The target was a bacterial chitin-binding type-3 domain-containing protein.

Target sequence: MAKAHVFESWQAGQTYNAGYRLEHEGVVYEVVQEVTAQEHQPPNAEGMLAVYRPLSVDAGTGDEPDGTKESPYTYLHGMDVKNGSYYTFDGKLWLAKADMPACVWDPGTEGLWQWEEVTE

Starting minibinder: SLKEIIYKRIIDHLKKKGISDEEIEEIFEENKIFVESGVEQIVAMGKNPAAKTSLKILLKHADKIANILLKWYEAKKQ

Structure prediction before any mutation:
Amino acid sequence: MAKAHVFESWQAGQTYNAGYRLEHEGVVYEVVQEVTAQEHQPPNAEGMLAVYRPLSVDAGTGDEPDGTKESPYTYLHGMDVKNGSYYTFDGKLWLAKADMPACVWDPGTEGLWQWEEVTE
Amino acid sequence: SLKEIIYKRIIDHLKKKGISDEEIEEIFEENKIFVESGVEQIVAMGKNPAAKTSLKILLKHADKIANILLKWYEAKKQ
């Protein structure tokens, strides 16, 4: 089975169109609005949460997680969260209890019933 | 409606930071998908009767959306 394609790394000075996929510091992003990359505004900057959507940790040639309890996703602030999938965050395992697209409500957020910590 | 209350809270937050009505319209248009998704997530928090999330907490979450938009706006102006 073919592995995911290797993504080009983010570079300051480049203009990226909506829909483009790139890598920055081991994370794959999709650009959601056109941007000219600035050195001080990388994809993981707080002001860029509306510009770049994290998709996954870049697995390179390794196997991708499937969101099961045994092979959870890595939660990334701003990613699409799938109801019923498992995520790792802050050294803990979490179950998503709802779809949370472009989620900025990290696991453990007060009043957020949509995350359930998995305790074993 | 809860949705209108959440939008009003975001707008009021930005106004308190000195952002004009015209600039707020631009912020929402440029970040439409993000804003709509964030508001729908907060509304979903409030509509689950088993969770009983208070309005005070929902407004706190609306402020999180507003702060992200504020940081986008500040980055844009550099």
């Amino acid at each position: 089975m073919a592995k995911a394609h290797v993504f080009e790394s983010w570079q300051a000075g480049q203009t990226y169109n909506a829909g483009y996929r790139l890598e920055h510091e081991g994370v794959v992003y999709e650009v959601v609005q056109e941007v000219t990359a600035q050195e001080h505004q990388p994809p993981n900057a707080e002001g860029m949460l509306a510009v770049y959507r994290p998709l996954s940790v870049d697995a390179g040639t390794g196997d991708e997680p499937d969101g099961t309890k045994e092979s959870p996703y890595t939660y990334l602030h701003g990613m699409d969260v799938k109801n019923g999938s498992y995520y790792t965050f802050d050294g803990k395992l979490w179950l998503a209890k709802a779809d949370m697209p472009a989620c900025v409500w990290d696991p453990g957020t007060e009043g957020l019933w949509q995350w359930e910590e998995v305790t074993e | 409606s809860l949705k209108e209350i959440i939008y009003k809270r975001i707008i009021d937050h930005l106004k308190k930071k000195g952002i004009s009505d015209e600039e707020i319209e631009e912020i929402f248009e440029e970040n439409k998908i993000f804003v709509e998704s964030g508001v729908e997530q907060i509304v979903a928090m409030g509509k689950n009767p088993a969770a009983k999330t208070s309005l005070k907490i929902l407004l706190k979450h609306a402020d999180k959306i507003a702060n992200i938009l504020l940081k986008w706006y500040e980055a844009k102006k550099q």

All structures here were computed, and every effect on binding came from a calculated interface score rather than an experiment.

The first variant was His61Phe, in the binder's third helix. The histidine had rested against target Trp105 and hydrogen-bonded to the backbone of target Glu110. Predicted binding was improved, and this became the baseline, the design on which further substitutions were made and judged. Phe61 gave up the hydrogen bond but touched target Trp105, Thr109 and Leu112. A nonpolar ring of this size probably suited that largely hydrophobic patch.

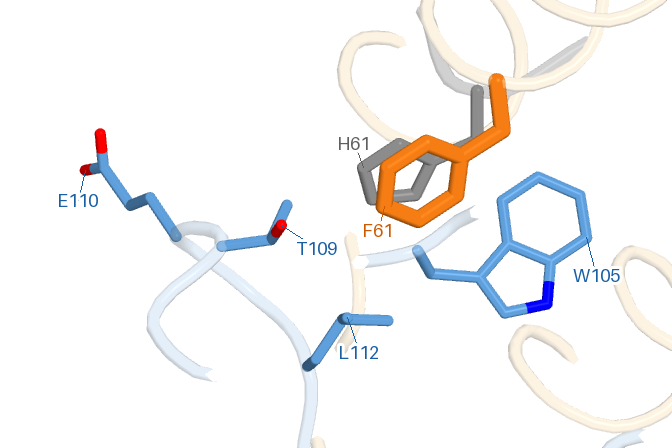
His61Phe beside target Trp105, Thr109, Glu110 and Leu112, with the old side chain gray, the new one orange and the target's residues blue. Dashes in these pictures mark polar contacts in a single prediction; some don't hold up in repeat predictions, and the text doesn't count them.

Next came Glu30Lys + Gly38Ser + Gln41Arg + Ala75Gln. In the binder's second helix, Glu30 and Gly38 had only grazed target Gln33 and Trp105, respectively, while Gln41 contacted target Met100 and hydrogen-bonded to Trp105 and the Pro101 backbone. Binder Ala75 touched the target's own Gln41. The combination was predicted to weaken binding greatly. No reliable complex emerged, so blame could not be assigned, although arginine may have fitted poorly in the glutamine's site.

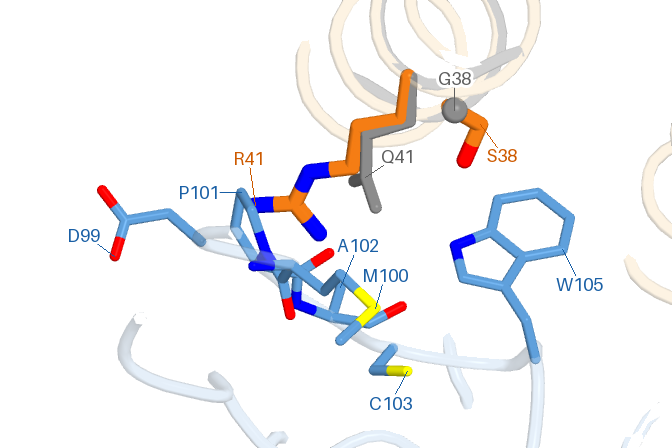
Gln41Arg and Gly38Ser overlaid near target Met100, Pro101, Ala102 and Trp105.

Ala75Leu enlarged the alanine that lay against target Gln41, near the end of the third helix. It was predicted to boost binding substantially and joined the baseline. Leu75 reached target Gly47 and Met48 and made a backbone hydrogen bond with target Gln41. Elsewhere, binder Lys71 gained a salt bridge to target Glu46, though some other hydrogen bonds disappeared. The longer hydrocarbon side chain likely covered surface that alanine could not reach.

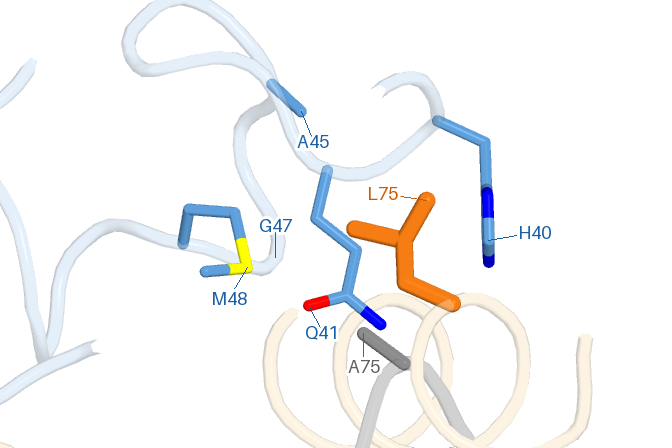
Ala75Leu with target His40, Gln41, Gly47 and Met48.

Met45Glu + Asn48Met + Lys76Gln + Gln78Leu altered both ends of the interface. Met45 had touched target Trp105, Leu112 and Gln114, and the loop residue Asn48 sat against target Trp113. At the binder's tail, Lys76 brushed target Gln41 and Gln78 met target His40. This variant was far inferior by the score. The binder docked differently, with Glu45 now at target Gly47 and Leu49, Met48 hardly engaged, and the tail substitutions making no lasting contact. A charge facing the hydrophobic patch was one plausible cause.

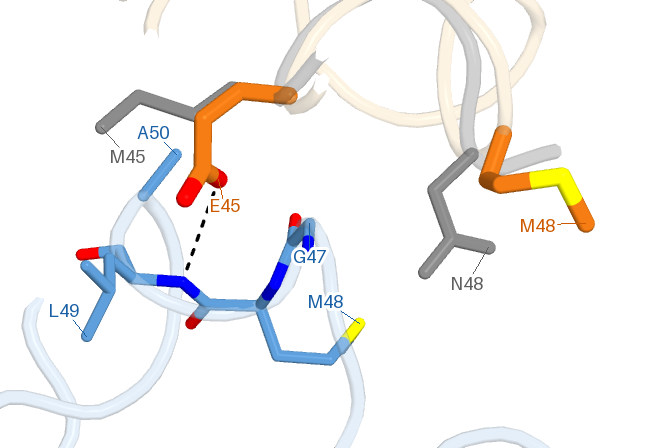
Met45Glu and Asn48Met in an overlay with target Gly47, Met48, Leu49 and Ala50.

In Gln41Met + Lys47Asn + Trp72Tyr + Leu75Glu, the replaced glutamine had bonded to target Pro101 and Trp105, while the lysine had no regular partner. Trp72 had touched target Gly47, and Leu75 covered Gly47 and Met48. Predicted binding was sharply reduced, and the binder could not be placed with confidence. Losing polar bonds at position 41 and nonpolar contact at 75 could both have contributed.

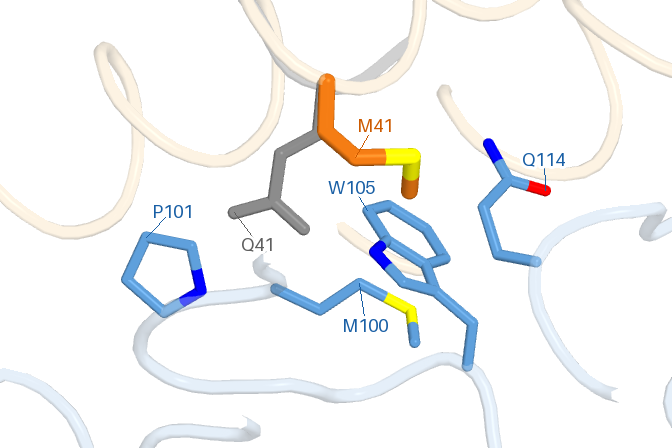
Gln41Met overlaid near target Met100, Pro101, Trp105 and Gln114.

Glu30Pro changed a second-helix residue whose contact was a backbone hydrogen bond with target Gln33. The substitution was predicted to be strongly deleterious. That bond survived, but binder Phe34 lost target Val104 and the Lys71 salt bridge broke, while a few other contacts formed. Proline can distort a helix, though loss of the glutamate itself may also have mattered.

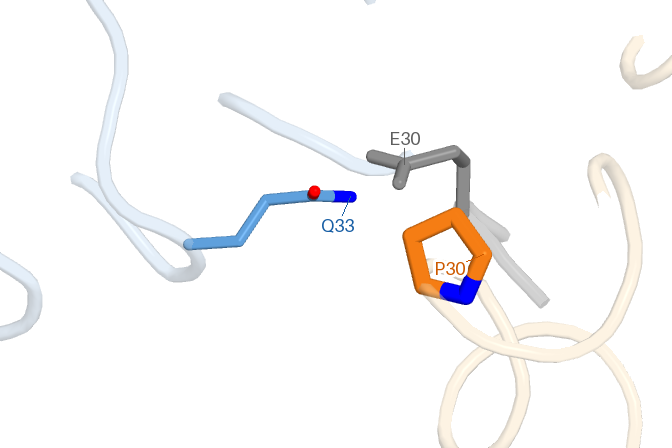
Glu30Pro next to target Gln33.

Gln41Trp was then tried alone, replacing the binder glutamine that touched target Met100 and bonded to Pro101 and Trp105. It was predicted to diminish binding severely, and no dependable pose was found. In this background, the bulky ring presumably could not make up for the glutamine's hydrogen bonds.

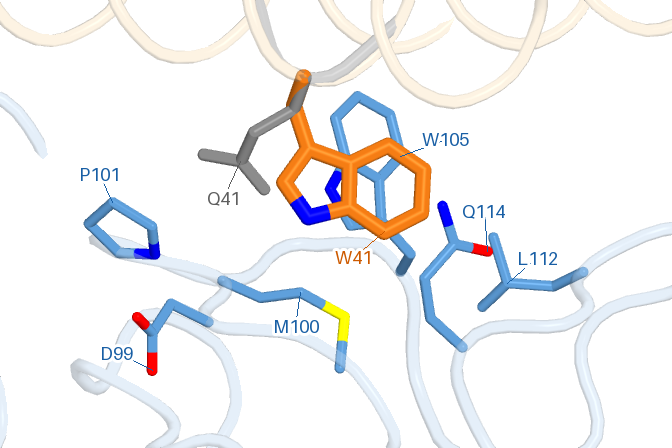
Gln41Trp overlaid among target Met100, Pro101, Trp105, Leu112 and Gln114.

Gly38Gln added a side chain where the second helix had only skimmed target Trp105. Predicted binding was essentially unchanged, so the baseline kept glycine. Gln38 did hydrogen-bond to target Trp105 and the backbones of Pro101 and Ala102. These bonds may have added little because binder Gln41 already served much the same site.

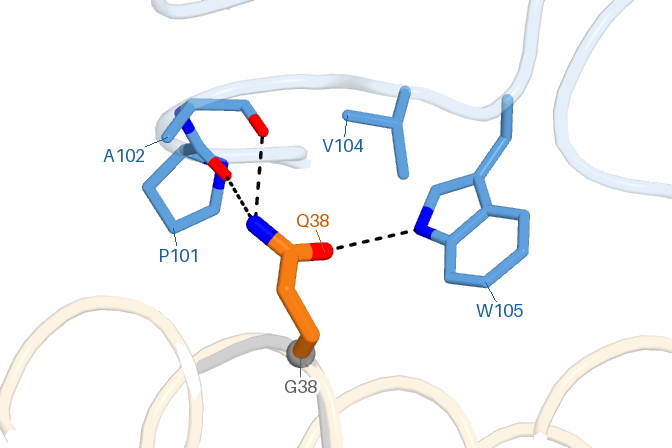
Gly38Gln with target Pro101, Ala102, Val104 and Trp105.

Glu30Ser + Phe34Asp + Gln41Ile + Ala44Phe all lay along the second helix. Glu30 had bonded to target Gln33, and Gln41 to target Pro101 and Trp105. Phe34 spanned target Leu49, Ala50, Ala102 and Val104, whereas Ala44 scarcely met target Trp113. By the score, the set was much inferior, and it yielded no trustworthy complex. Aspartate seemed a poor match for Phe34's nonpolar surroundings, but its effect was not isolated.

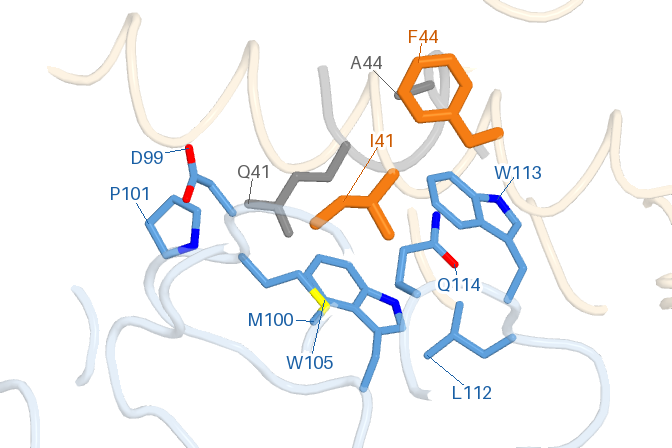
Gln41Ile and Ala44Phe near target Met100, Pro101, Trp105 and Trp113.

Ser37Asn replaced a second-helix serine in marginal contact with target Pro101. It was predicted to be about neutral and was not adopted. Asn37 settled against that proline, but binder Phe34 lost target Ala102, so the gain and loss may have cancelled.

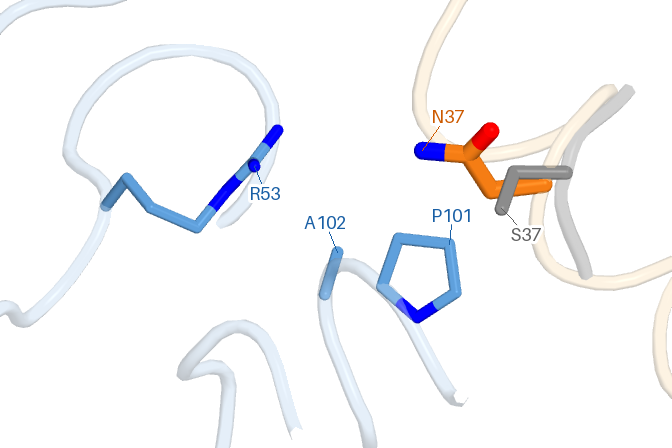
Ser37Asn beside target Arg53, Pro101 and Ala102.

With Met45Phe, a ring replaced the methionine lying over target Trp105, Leu112 and Gln114. Predicted binding stayed about level, and the methionine was retained. Phe45 touched target Trp105 and Gln114 but no longer Leu112, and binder Phe61 lost target Thr109. Either hydrophobic side chain apparently served here.

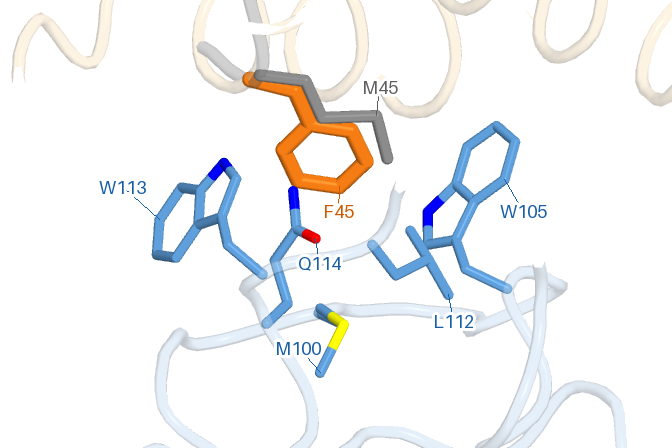
Met45Phe with target Trp105, Leu112, Trp113 and Gln114.

The following variant was Glu30Asn + Ile65Glu + Trp72Lys + Lys76Ser. Glu30 had bonded to target Gln33, Ile65 leaned on target Trp105, Trp72 lay against target Gly47, and Lys76 grazed target Gln41. Together the substitutions were predicted to weaken binding drastically, and the pose became uncertain. Turning hydrophobic contact residues into charged ones probably hurt, as burying a charge is costly, though position 30 may have shared the blame.

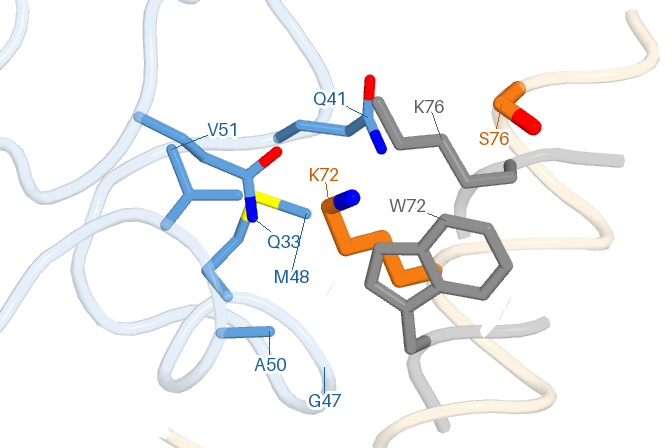
Trp72Lys and Lys76Ser near target Gln41, Gly47, Met48 and Ala50.

Ser37Asn + Gly38Gln + Gln41Trp + Ile57Gln combined three earlier substitutions with one in the third helix. Ser37, Gly38 and Ile57 had made only faint contact with target Pro101, Trp105 and Gly111, respectively, while Gln41 bonded to target Pro101 and Trp105. The combination was predicted to strengthen binding, and all four entered the baseline.

Trp41 nestled against target Met100, Trp105, Leu112 and Gln114, and binder Met45 shifted to target Trp113. Gln38 hydrogen-bonded to target Trp105 and the Ala102 backbone, Asn37 touched target Pro101, and Gln57 had no steady partner. Since Gln41Trp alone had fared so badly, its effect depended on its companions. Gln38 plausibly took over the polar role, freeing position 41 for hydrophobic packing, although that pair was never tested by itself.

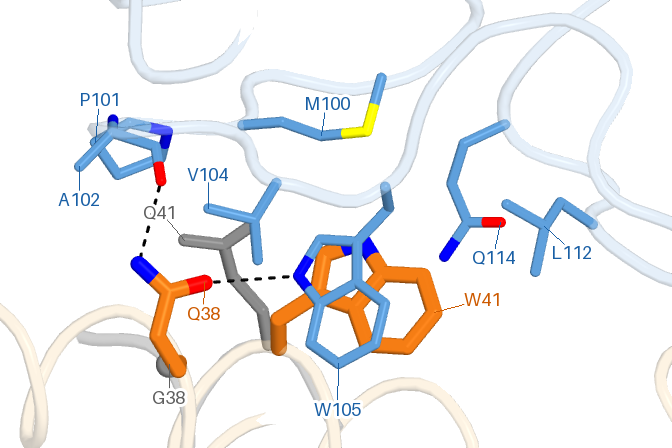
Gln41Trp and Gly38Gln with target Met100, Ala102, Trp105, Leu112 and Gln114.

Asn37Asp + Met45Tyr + Asn48Ala + Ile68Phe came next. Asn37 had touched target Pro101, Met45 and Asn48 both met target Trp113, and Ile68 contacted target Glu46 and Val104. Predicted binding fell steeply, with no credible docking arrangement. Crowding by the new rings or lost contact with Trp113 might have been responsible, but the causes could not be separated.

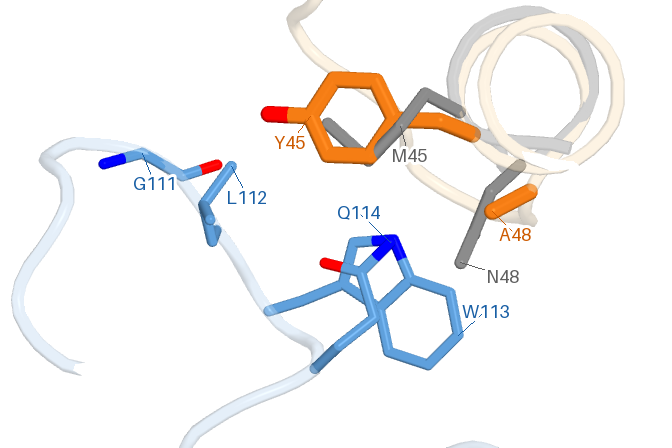
Met45Tyr and Asn48Ala overlaid near target Gly111, Leu112, Trp113 and Gln114.

Trp41Phe + Ile42Val + Lys71Glu + Leu75Val shrank three side chains and reversed a charge. Trp41 and Ile42 had both touched target Trp105, Lys71 paired with target Glu46, and Leu75 covered target Gly47 and Met48. This was predicted to be highly deleterious. Phe41 and Val42 kept their predecessors' partners, but Glu71 lost the salt bridge and moved against target Gly47, and Val75 hardly reached the target. The third-helix substitutions were therefore the likelier culprits.

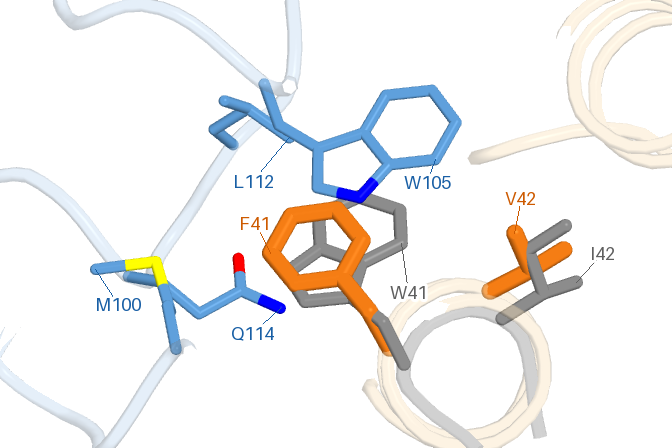
Trp41Phe and Ile42Val with target Met100, Trp105, Leu112 and Gln114.

Phe61Trp enlarged the ring resting on target Trp105 and Leu112. The variant was markedly inferior by the score. Trp61 kept both partners, while binder Asn48 lost target Trp113 and binder Trp72 gained target Met48. The larger ring may have nudged the binder out of its best fit, though the contacts changed little for so large a drop.

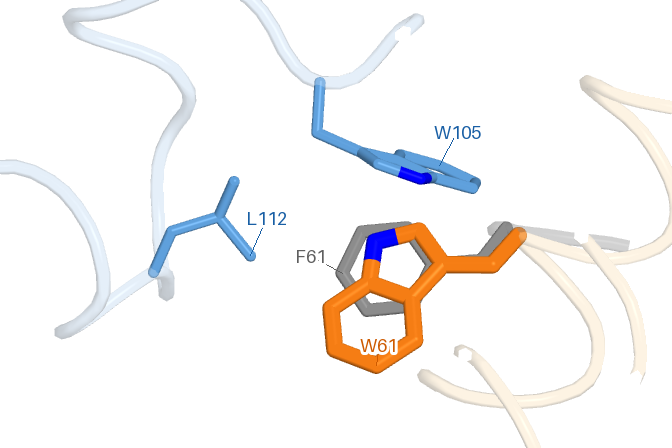
Phe61Trp against target Trp105 and Leu112.

Glu30Leu put a nonpolar residue at the position with the backbone hydrogen bond to target Gln33. It was predicted to diminish binding greatly. The bond remained and no other contact changed, so the contacts did not explain the result. Since proline had also done poorly, the glutamate's charge or polarity may have mattered.

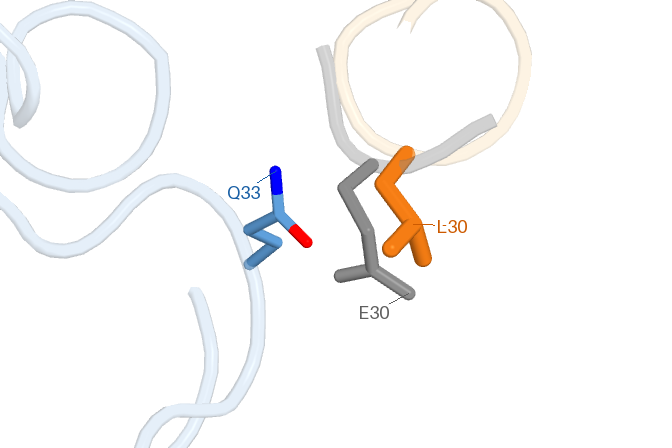
Glu30Leu next to target Gln33.

Phe34Val + Gln38Ile + Trp41Tyr + Asn48Leu reworked the second helix and the loop after it. Phe34 had covered target Leu49, Ala50, Ala102 and Val104, and Gln38 bonded to target Ala102 and Trp105. Trp41 lay between target Met100 and Leu112, and Asn48 touched target Trp113. Predicted binding was heavily reduced. The binder adopted another pose, with Val34 and Ile38 at target Trp105, Tyr41 bonded to the backbones of target Gly47 and Leu49, and Leu48 at target Gly47 and Met48. Removing several anchors together probably cost the original alignment.

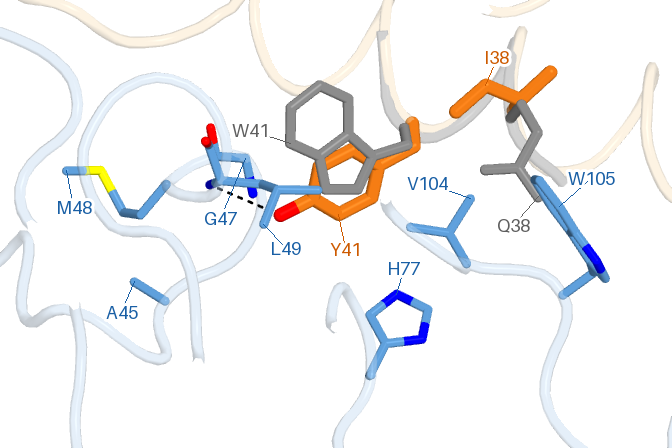
Trp41Tyr and Gln38Ile in an overlay with target Gly47, Leu49, Val104 and Trp105.

Leu75Glu replaced the leucine that covered target Gly47 and Met48 and made backbone hydrogen bonds with target His40 and Gln41. On its own, it was predicted to weaken binding severely. Glu75 retained only the bond to His40. A carboxylate presumably could not replace the nonpolar contact, consistent with the earlier gain from Ala75Leu.

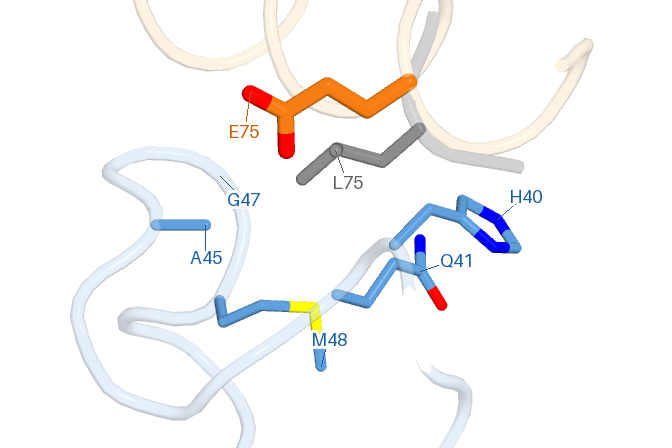
Leu75Glu with target His40, Gln41, Gly47 and Met48.

The best design overall carried Ser37Asn + Gly38Gln + Gln41Trp + Ile57Gln + His61Phe + Ala75Leu. It was far superior to the start by the score, and its interface was predicted with confidence.

Final minibinder: SLKEIIYKRIIDHLKKKGISDEEIEEIFEENKIFVENQVEWIVAMGKNPAAKTSLKQLLKFADKIANILLKWYELKKQ

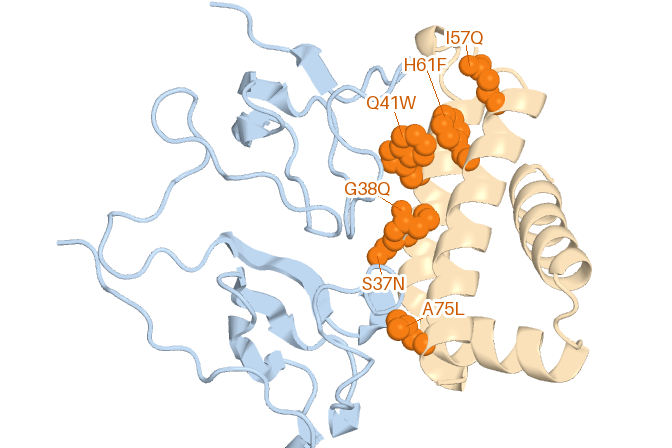
The final complex, with the target pale blue, the binder pale orange and the side chains that differ from the start as orange spheres.

The predictions favored a hydrophobic cluster around target Trp105 and Leu112, made from binder Trp41, Ile42, Phe61 and Ile65. Position 61 preferred phenylalanine to both histidine and tryptophan. They also favored a hydrogen-bonding glutamine toward target Trp105, at either 41 or 38, and Trp41 helped only in the combination that included Gln38. Position 45 tolerated methionine or phenylalanine when tested alongside Gln41.

On the neighboring surface, the predictions favored leucine at binder position 75 against target Gly47 and Met48. They also supported keeping Phe34 over target Leu49 and Val104, Lys71 opposite target Glu46, and Asn48 by target Trp113, though these were changed only in combinations. Glu30 was best left alone despite its modest contact. The changes to avoid were charges on the nonpolar contact faces, shrinking the hydrophobic anchors, and removing the polar partner of target Trp105 without supplying another.